Engineer: What surface does the binder cover on this NIPSNAP family protein from Gordonia jinghuaiqii?

Analyst: A helical stretch and the strands beside it. The structures and outcomes here all come from prediction, with no binding measurements behind them.

Engineer: The target sequence is MIFEIRDYVAVPGKLPALISLFNEVSKPLMGKHELELVTAGMTCIGEDAFNGISYTIRFADLGDLDAKWSAFLSDPVWVTELAARTADGPIVGKMTRRVFDETPFGTIA
The starting nanobody is QVQLQESGGGLVQAGGSLRLSCAASGHSLLAETMGWFRQAPGKEREFVGAISIPLLTTSYADSVKDRFTISRDNAKNTVYLEMNNLKPEDTAVYYCAADSDYNPEDFEGLPYDYWGQGTQVTVSS

Modelled complex:
């Protein structure tokens, strides 16, 4: 199994819009396309506290990641909702991602 | 990982147009950002422009702004560089590159871990 962590920083003043995009569009589409959401949270301490969100998705391997993200990004709901919600400007200020492999550590809890 | 292949380079007269393509294969969705760079003989590699794959947001170097356009064909997993009103100073090897991060305030500063082999563009006066 592999895990992808995505860390987002909102455009200043746009954190509510970013959370809304995630809850109303991203999360339902993850369910539809079988992207297994493991955790989600708002940054409370550290760099960009109260202006960022982070979430983790589990995949079988990189091929599974590629197929499921491809389906997500090609979904007309994603294309339409993103365009509508960013019509007055961007919501995402930046995003970083990390993919890690659990194999060296075995299953943890 | 991600394999990138440029195409569409060639010889063109000043004022002409070309469209370059960058086809991504392998685990192509590891690329969040696709960038175009160029390197003229004896010069440092320079940033041309970039696009976010999921967000379709674009950014361009000042020297090519209003002449070059980056777009993506979602169905073909291909990014295009449409170059118009070409000048002799646009002569270079053009490279596409990919990065796993998105930073619209500094697309140029991303590490770009995946690179194509390049395609030659020659603009004659």
């Amino acid at each position: 199994m592999i895990f992808e962590i995505r860390d987002y920083v909102a455009v200043p003043g746009k954190l509510p819009a970013l959370i809304s995009l995630f809850n109303e569009v991203s999360k339902p589409l993850m369910g539809k396309h079988e992207l297994e959401l493991v955790t989600a949270g708002m940054t409370c301490i550290g760099e960009d506290a109260f202006n960022g969100i982070s979430y983790t998705i589990r995949f079988a391997d990189l091929g599974d990641l590629d197929a499921k993200w491809s389906a997500f990004l090609s979904d007309p709901v994603w294309v339409t909702e993103l365009a509508a919600r960013t019509a007055d400007g961007p919501i995402v200020g930046k995003m970083t991602r990390r993919v890690f492999d659990e194999t060296p550590f075995g299953t943890i809890a | 990982q991600v394999q990138l292949q440029e195409s569409g380079g060639g010889l063109v007269q000043a004022g002409g147009s070309l469209r370059l393509s960058c086809a991504a294969s392998g685990h192509s969705l590891l690329a969040e950002t696709m960038g175009w760079f160029r390197q003229a003989p004896g010069k440092e590699r320079e940033f041309v422009g970039a696009i976010s794959i999921p967000l379709l947001t674009t950014s361009y170097a000042d020297s090519v702004k209003d002449r070059f356009t980056i777009s993506r064909d979602n169905a073909k997993n291909t990014v295009y560089l449409e170059m118009n009103n070409l000048k002799p100073e646009d002569t270079a090897v053009y490279y596409c590159a990919a990065d796993s991060d998105y930073n619209p305030e500094d697309f140029e500063g991303l590490p770009y871990d995946y690179w194509g082999q390049g395609t030659q563009v020659t603009v004659s006066s």

Numbering is sequential along each chain, with no antibody scheme. For the first trial, does p.Ser28Leu in CDR1 strengthen or weaken the predicted complex?

Analyst: Weakens it. The binder's Ser28 hydrogen-bonds through the backbone with target Asp66, and with leucine the binder has no reliable placement. A small polar residue may sit more easily beside that acid. The starting design remains the running best.

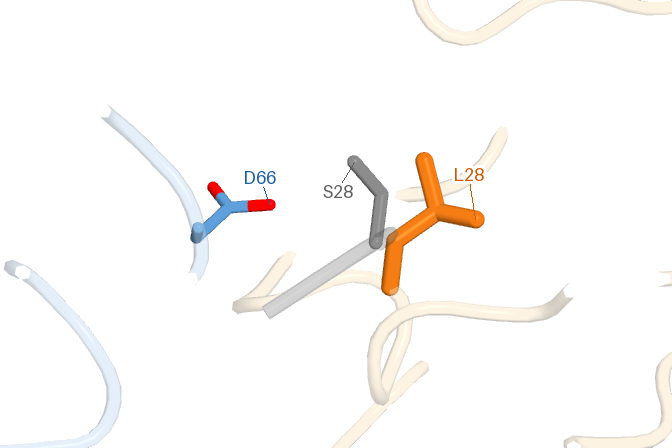
The p.Ser28Leu swap beside target Asp66, with the old side chain gray, the new one orange and target residues blue. Here and below, any dashes link polar atoms that lie close in one sampled model; the text goes by what most predictions agree on, which may be fewer bonds.

Engineer: I'd welcome your opinion on whether p.Leu30Glu, in the same loop, pushes predicted affinity up or down.

Analyst: Down. Leu30 rests against target Leu62 and has a backbone hydrogen bond with target Arg97. Glutamate leaves the docking uncertain, perhaps because a charge is costly beside Leu62, even with an arginine nearby.

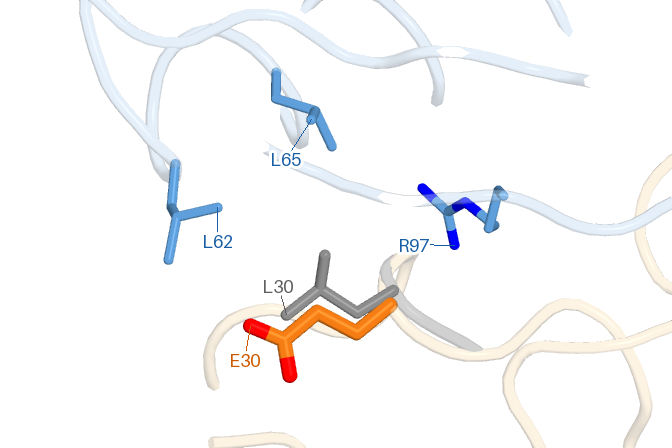
The p.Leu30Glu swap with target Leu62, Leu65 and Arg97.

Engineer: Any predicted binding penalty from p.Tyr102Leu in CDR3?

Analyst: Yes, a penalty. Tyr102 lies along target Val92 and Lys94 and pairs backbone to backbone with target Met95. No dependable arrangement emerges with leucine, whose short, branched side chain may fit this strand poorly.

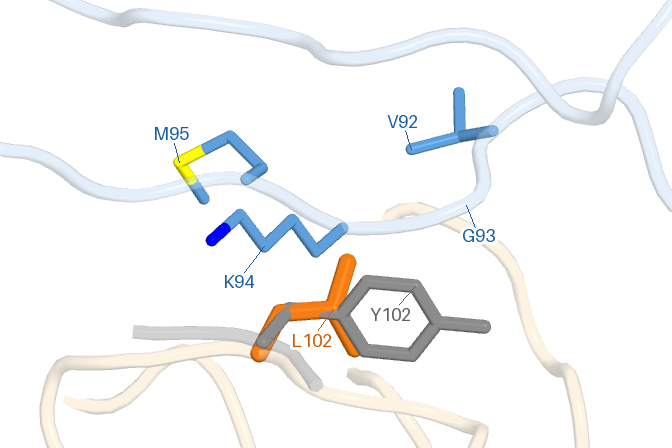
The p.Tyr102Leu swap with target Val92, Gly93, Lys94 and Met95.

Engineer: Back in CDR1, does p.Leu30Tyr strengthen or weaken the modelled complex?

Analyst: Weakens it. Leucine's contacts with target Leu62 and Arg97 give way to an unsettled prediction. Since glutamate also does worse, I infer that this position prefers a nonpolar side chain of moderate size.

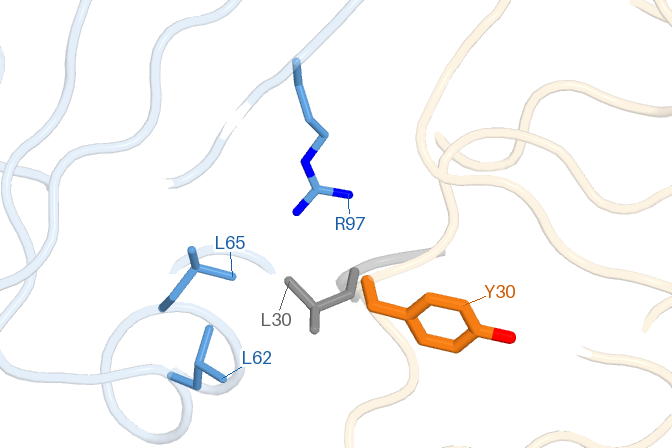
The p.Leu30Tyr swap with target Leu62, Leu65 and Arg97.

Engineer: Would its neighbour, p.Ala31Leu, move the expected affinity up or down?

Analyst: Down. Ala31 only grazes target Arg97, yet leucine leaves the binder's position in doubt. The contacts don't explain that, though extra bulk could disturb CDR1 itself.

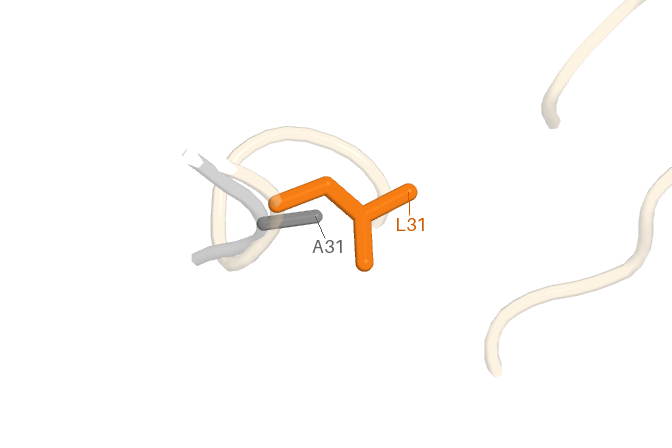
The p.Ala31Leu swap, with no target residue near enough to be drawn.

Engineer: Is there a predicted binding penalty from p.Leu30Ile?

Analyst: None to speak of, and no bonus either. Isoleucine keeps the backbone bond with target Arg97 but loses touch with Leu62, while the binder's Pro54 gains a backbone hydrogen bond with target Trp78. Leucine's size and nonpolar character seem to matter more than that Leu62 contact. The running best is unchanged.

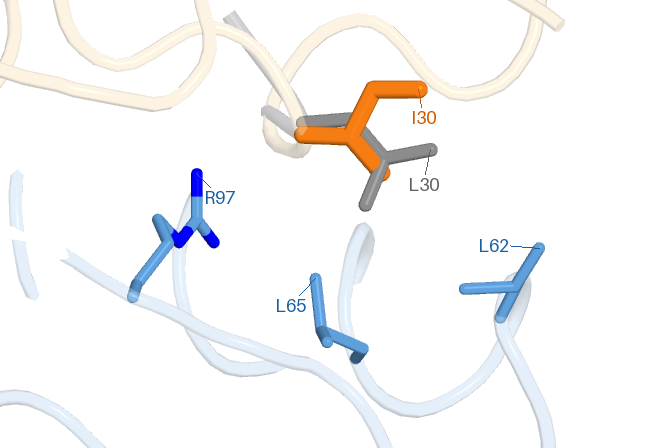
The p.Leu30Ile swap with target Leu62, Leu65 and Arg97.

Engineer: In CDR2, does p.Leu55Val strengthen or weaken the predicted complex?

Analyst: Weakens it. Leu55 nestles against target Leu82 and Val92, whereas the valine design finds no convincing fit. Valine is one carbon shorter and may not reach across that hydrophobic patch.

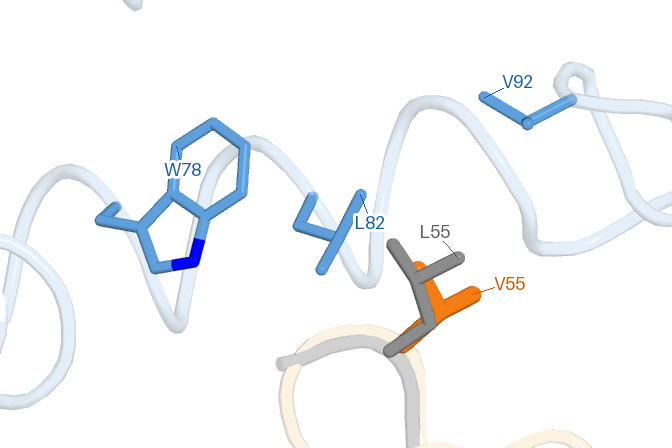
The p.Leu55Val swap with target Trp78, Leu82 and Val92.

Engineer: What's your view on p.Leu29Ala in CDR1: predicted affinity up or down?

Analyst: Up, so it becomes the running best. Leu29 touches Asp66, Trp69 and Ser70 on the target helix. Alanine keeps only the Asp66 contact, along with the backbone hydrogen bonds with Asp66 and Arg97, and the binder's Leu30 also comes away from target Leu62. Lost contacts don't account for a gain, but a smaller side chain may let the loop settle with less strain.

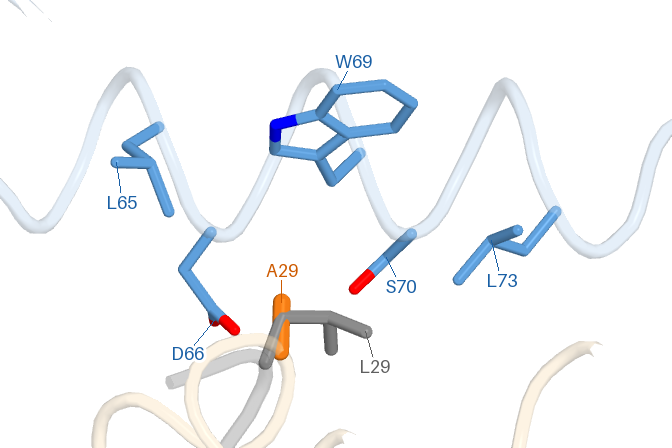
The p.Leu29Ala swap with target Leu65, Asp66, Trp69, Ser70 and Leu73.

Engineer: With Ala29 in place, any computed binding penalty from p.Asn103Asp in CDR3?

Analyst: None, and no real bonus. Both side chains lean on target Lys94. An acid might be expected to pair with that lysine, but no salt bridge appears, and Asn103 stays.

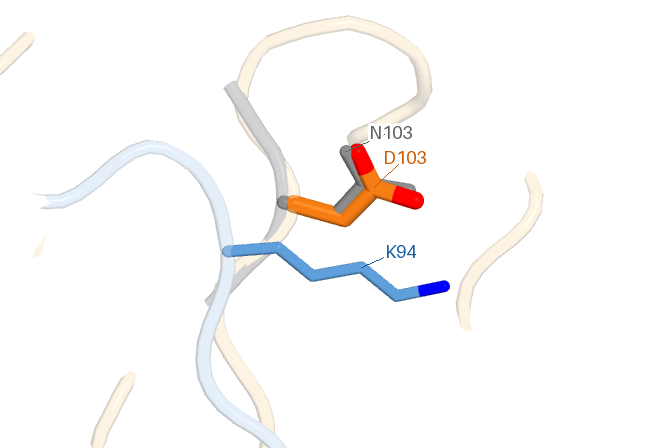
The p.Asn103Asp swap beside target Lys94.

Engineer: Next door, does p.Tyr102Met strengthen or weaken the predicted complex?

Analyst: Does neither, so tyrosine stays. In the running best, Tyr102 covers target Val92, Lys94 and Met95. Methionine retains just the Met95 contact and their backbone pairing. That pairing may be what counts, with flexible methionine accommodating it better than branched leucine, although the leucine trial starts from an earlier design.

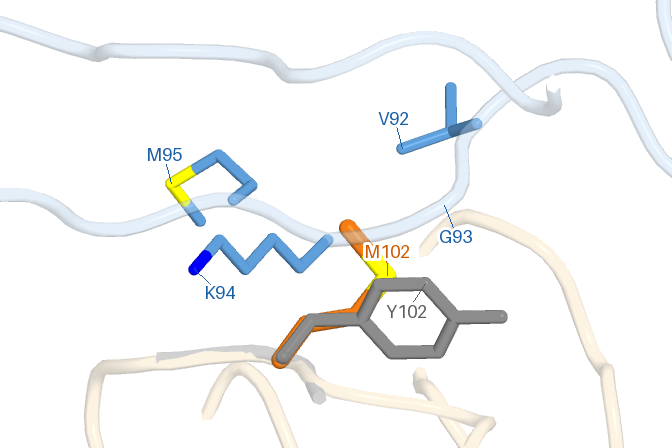
The p.Tyr102Met swap with target Val92, Gly93, Lys94 and Met95.

Engineer: Which way does p.Glu32Trp in CDR1 push the modelled affinity?

Analyst: Down, by a long way. Glu32 forms a salt bridge with target Arg6 and touches Met95. Tryptophan removes the charge and adds a large ring, and the complex no longer takes a trustworthy shape. Either change could be responsible.

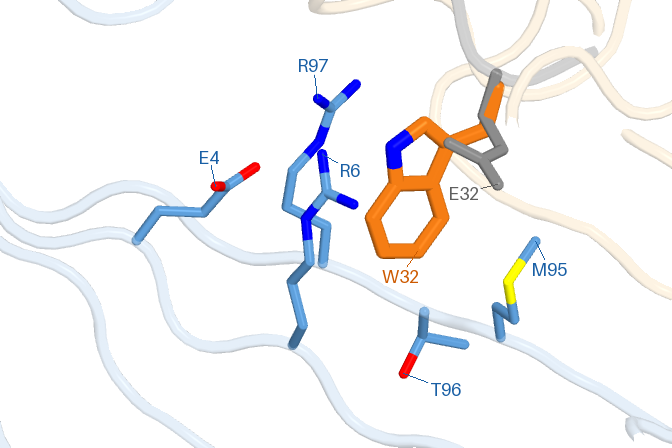
The p.Glu32Trp swap with target Glu4, Arg6, Met95, Thr96 and Arg97.

Engineer: Does p.Ala29Ile carry a predicted binding penalty?

Analyst: Yes, a large one. Ala29 sits against target Asp66, with backbone bonds to it and Arg97, while isoleucine yields no credible docking. Leucine does dock from this position, so isoleucine's branch next to the backbone may be especially awkward.

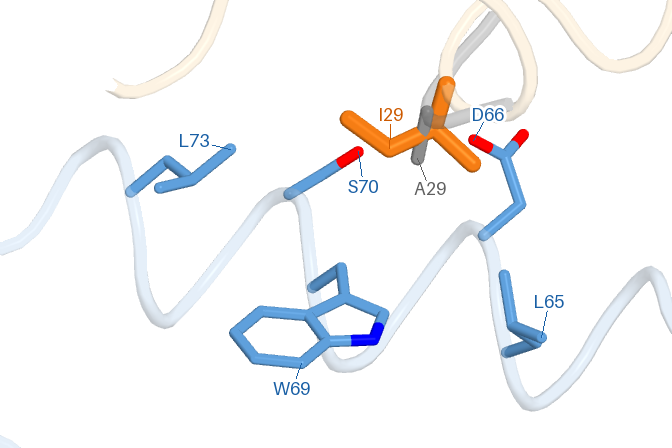
The p.Ala29Ile swap with target Leu65, Asp66, Trp69, Ser70 and Leu73.

Engineer: And does p.Ala29Glu strengthen or weaken the computed complex?

Analyst: Weakens it. Alanine's hold on target Asp66 and Arg97 is replaced by an uncertain placement. Glutamate would bring a negative charge close to Asp66, but leucine and isoleucine also trail alanine, so size is the likelier common cause.

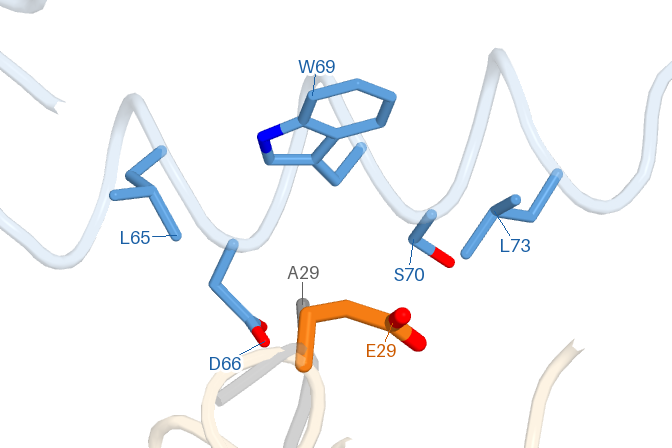
The p.Ala29Glu swap with target Leu65, Asp66, Trp69, Ser70 and Leu73.

Engineer: I'd like your opinion on p.Pro54Leu in CDR2. Is predicted affinity up or down?

Analyst: Sharply up, and this is the new running best. Pro54 touches only target Leu73. Leucine reaches Tyr8, Leu73 and Trp78 and adds a backbone hydrogen bond with Trp78, apparently filling a hydrophobic, partly aromatic pocket. The gain comes despite the binder's Glu32 losing its salt bridge to Arg6, and its Leu55 parting from Leu82.

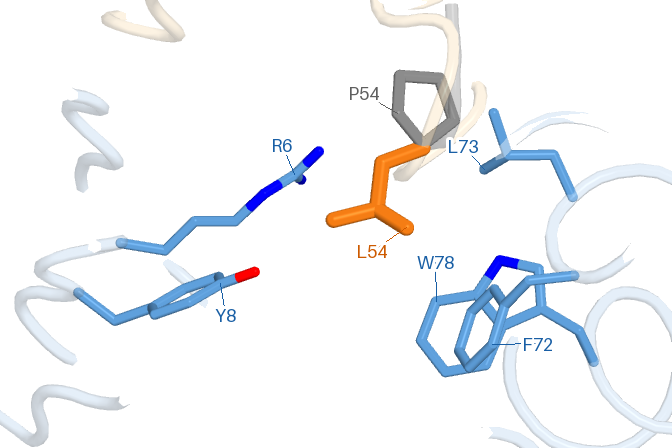
The p.Pro54Leu swap with target Arg6, Tyr8, Phe72, Leu73 and Trp78.

Engineer: Any expected binding penalty from following that with p.Leu54Val?

Analyst: Yes, a heavy one. Valine still meets target Leu73 and Trp78, but loses Tyr8 and the hydrogen bond with Trp78. The binder's Leu55 regains target Leu82, which doesn't compensate. Neither proline nor valine extends to Tyr8, suggesting that leucine's reach matters.

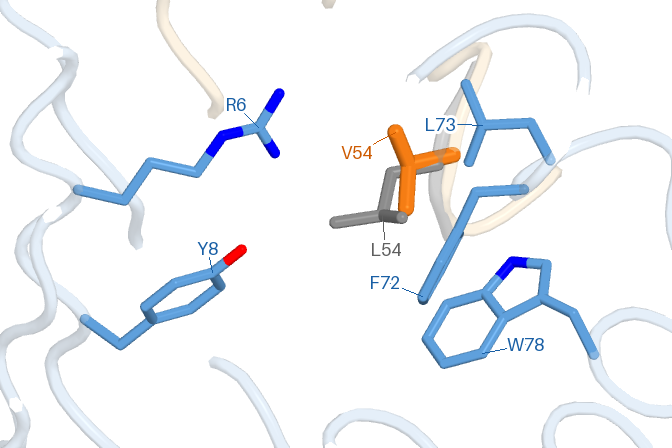
The p.Leu54Val swap with target Arg6, Tyr8, Phe72, Leu73 and Trp78.

Engineer: In CDR3, does p.Pro104Ile strengthen or weaken the predicted complex?

Analyst: Strengthens it, and it joins the running best. Pro104 simply lies against target Gly93. Isoleucine keeps that contact, adds Pro90 and makes a backbone-to-backbone hydrogen bond with Gly93, plausibly because it has the amide hydrogen that proline lacks. Elsewhere, the binder's Ser28 gains a hydrogen bond to target Asp66, its Leu56 meets Leu82, and its framework Asn74 forms a backbone bond with Ser74. The benefit may therefore be spread around.

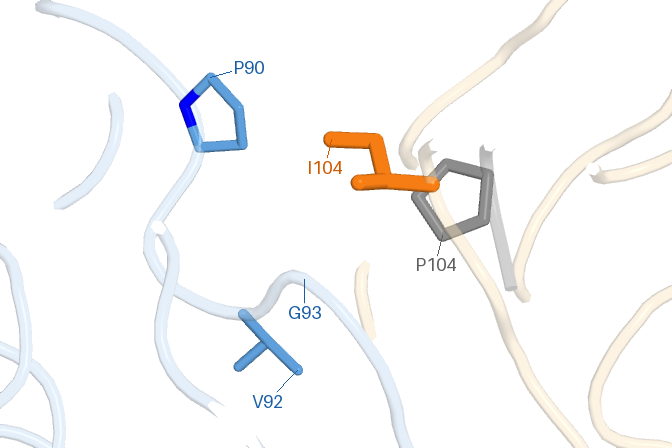
The p.Pro104Ile swap with target Pro90, Val92 and Gly93.

Engineer: Would you expect p.Glu32Asp in CDR1 to send affinity up or down?

Analyst: Up in the prediction, so it is carried forward. Glu32 now touches only target Met95, as does aspartate, and the binder's His27 gains contact with target Asp66. The local contacts explain little. With the salt bridge already gone, a shorter side chain may just fit better, which would also agree with tryptophan's poor showing.

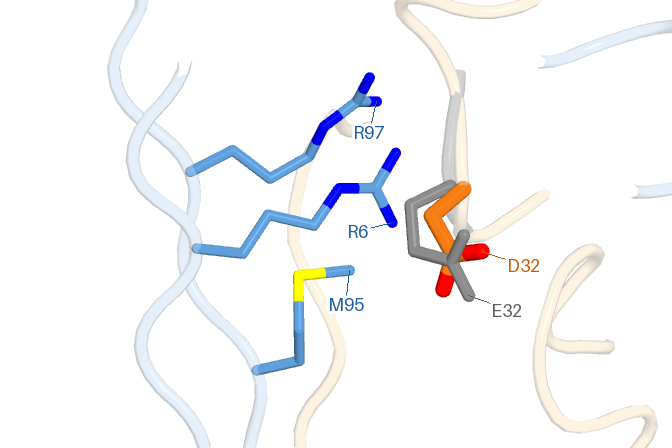
The p.Glu32Asp swap with target Arg6, Met95 and Arg97.

Engineer: Any modelled binding penalty from p.Ser100Ala in CDR3?

Analyst: None, nor any clear bonus. Serine and alanine both just skim target Met95 and Arg97, so the hydroxyl seems to contribute little. Ser100 stays.

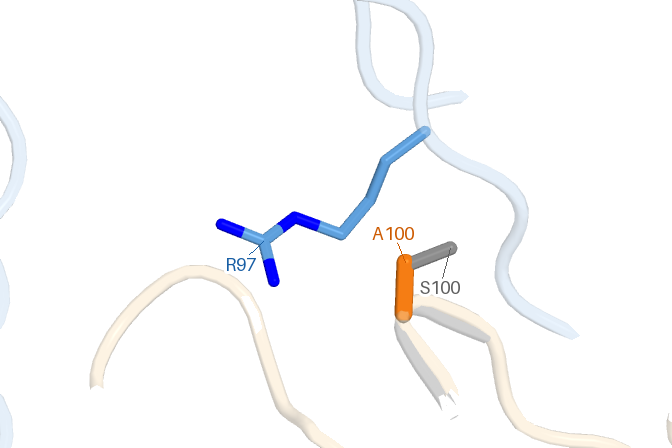
The p.Ser100Ala swap beside target Arg97.

Engineer: Which design comes out best overall?

Analyst: The one combining p.Leu29Ala, p.Glu32Asp, p.Pro54Leu and p.Pro104Ile. It is predicted to bind far better than the starting nanobody, with a confidently modelled interface. Its sequence is QVQLQESGGGLVQAGGSLRLSCAASGHSALADTMGWFRQAPGKEREFVGAISILLLTTSYADSVKDRFTISRDNAKNTVYLEMNNLKPEDTAVYYCAADSDYNIEDFEGLPYDYWGQGTQVTVSS

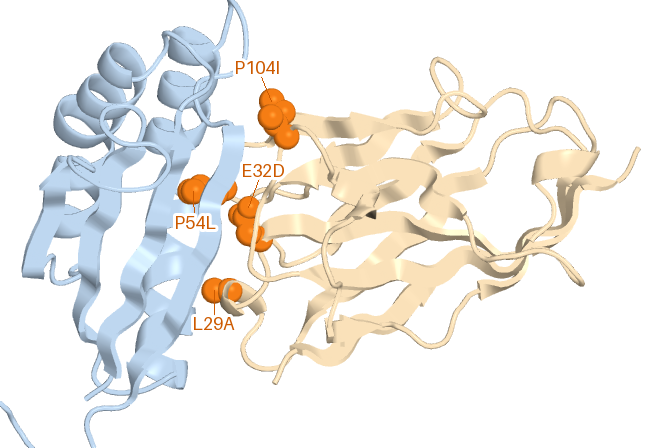
The whole final complex, with the target pale blue, the binder pale orange and side chains that differ from the start as orange spheres.

Engineer: So what does this target want from a binder?

Analyst: The predictions favor a compact CDR1 whose residues 28 to 30 make backbone hydrogen bonds with target Asp66 and Arg97. That means serine at 28, alanine at 29 and 31, leucine or isoleucine at 30, and a short aspartate at 32.

In CDR2, they favor hydrophobic side chains with reach, above all Leu54 against target Tyr8, Leu73 and Trp78. The binder's Ile53, Leu55 and Leu56 cover target Leu73, Val92 and Leu82 respectively, and its framework Arg72 bonds to the backbone of Leu73.

In CDR3, they favor hydrogen bonds to the target's strand backbone: Asp101 to Arg97, tyrosine or methionine at 102 to Met95, and Ile104 to Gly93. Binder positions 100 and 103 tolerate the conservative swaps tried.

They disfavor added bulk in CDR1, glutamate at 29 or 30, valine at 54 or 55, leucine at 102, and proline at 54 or 104.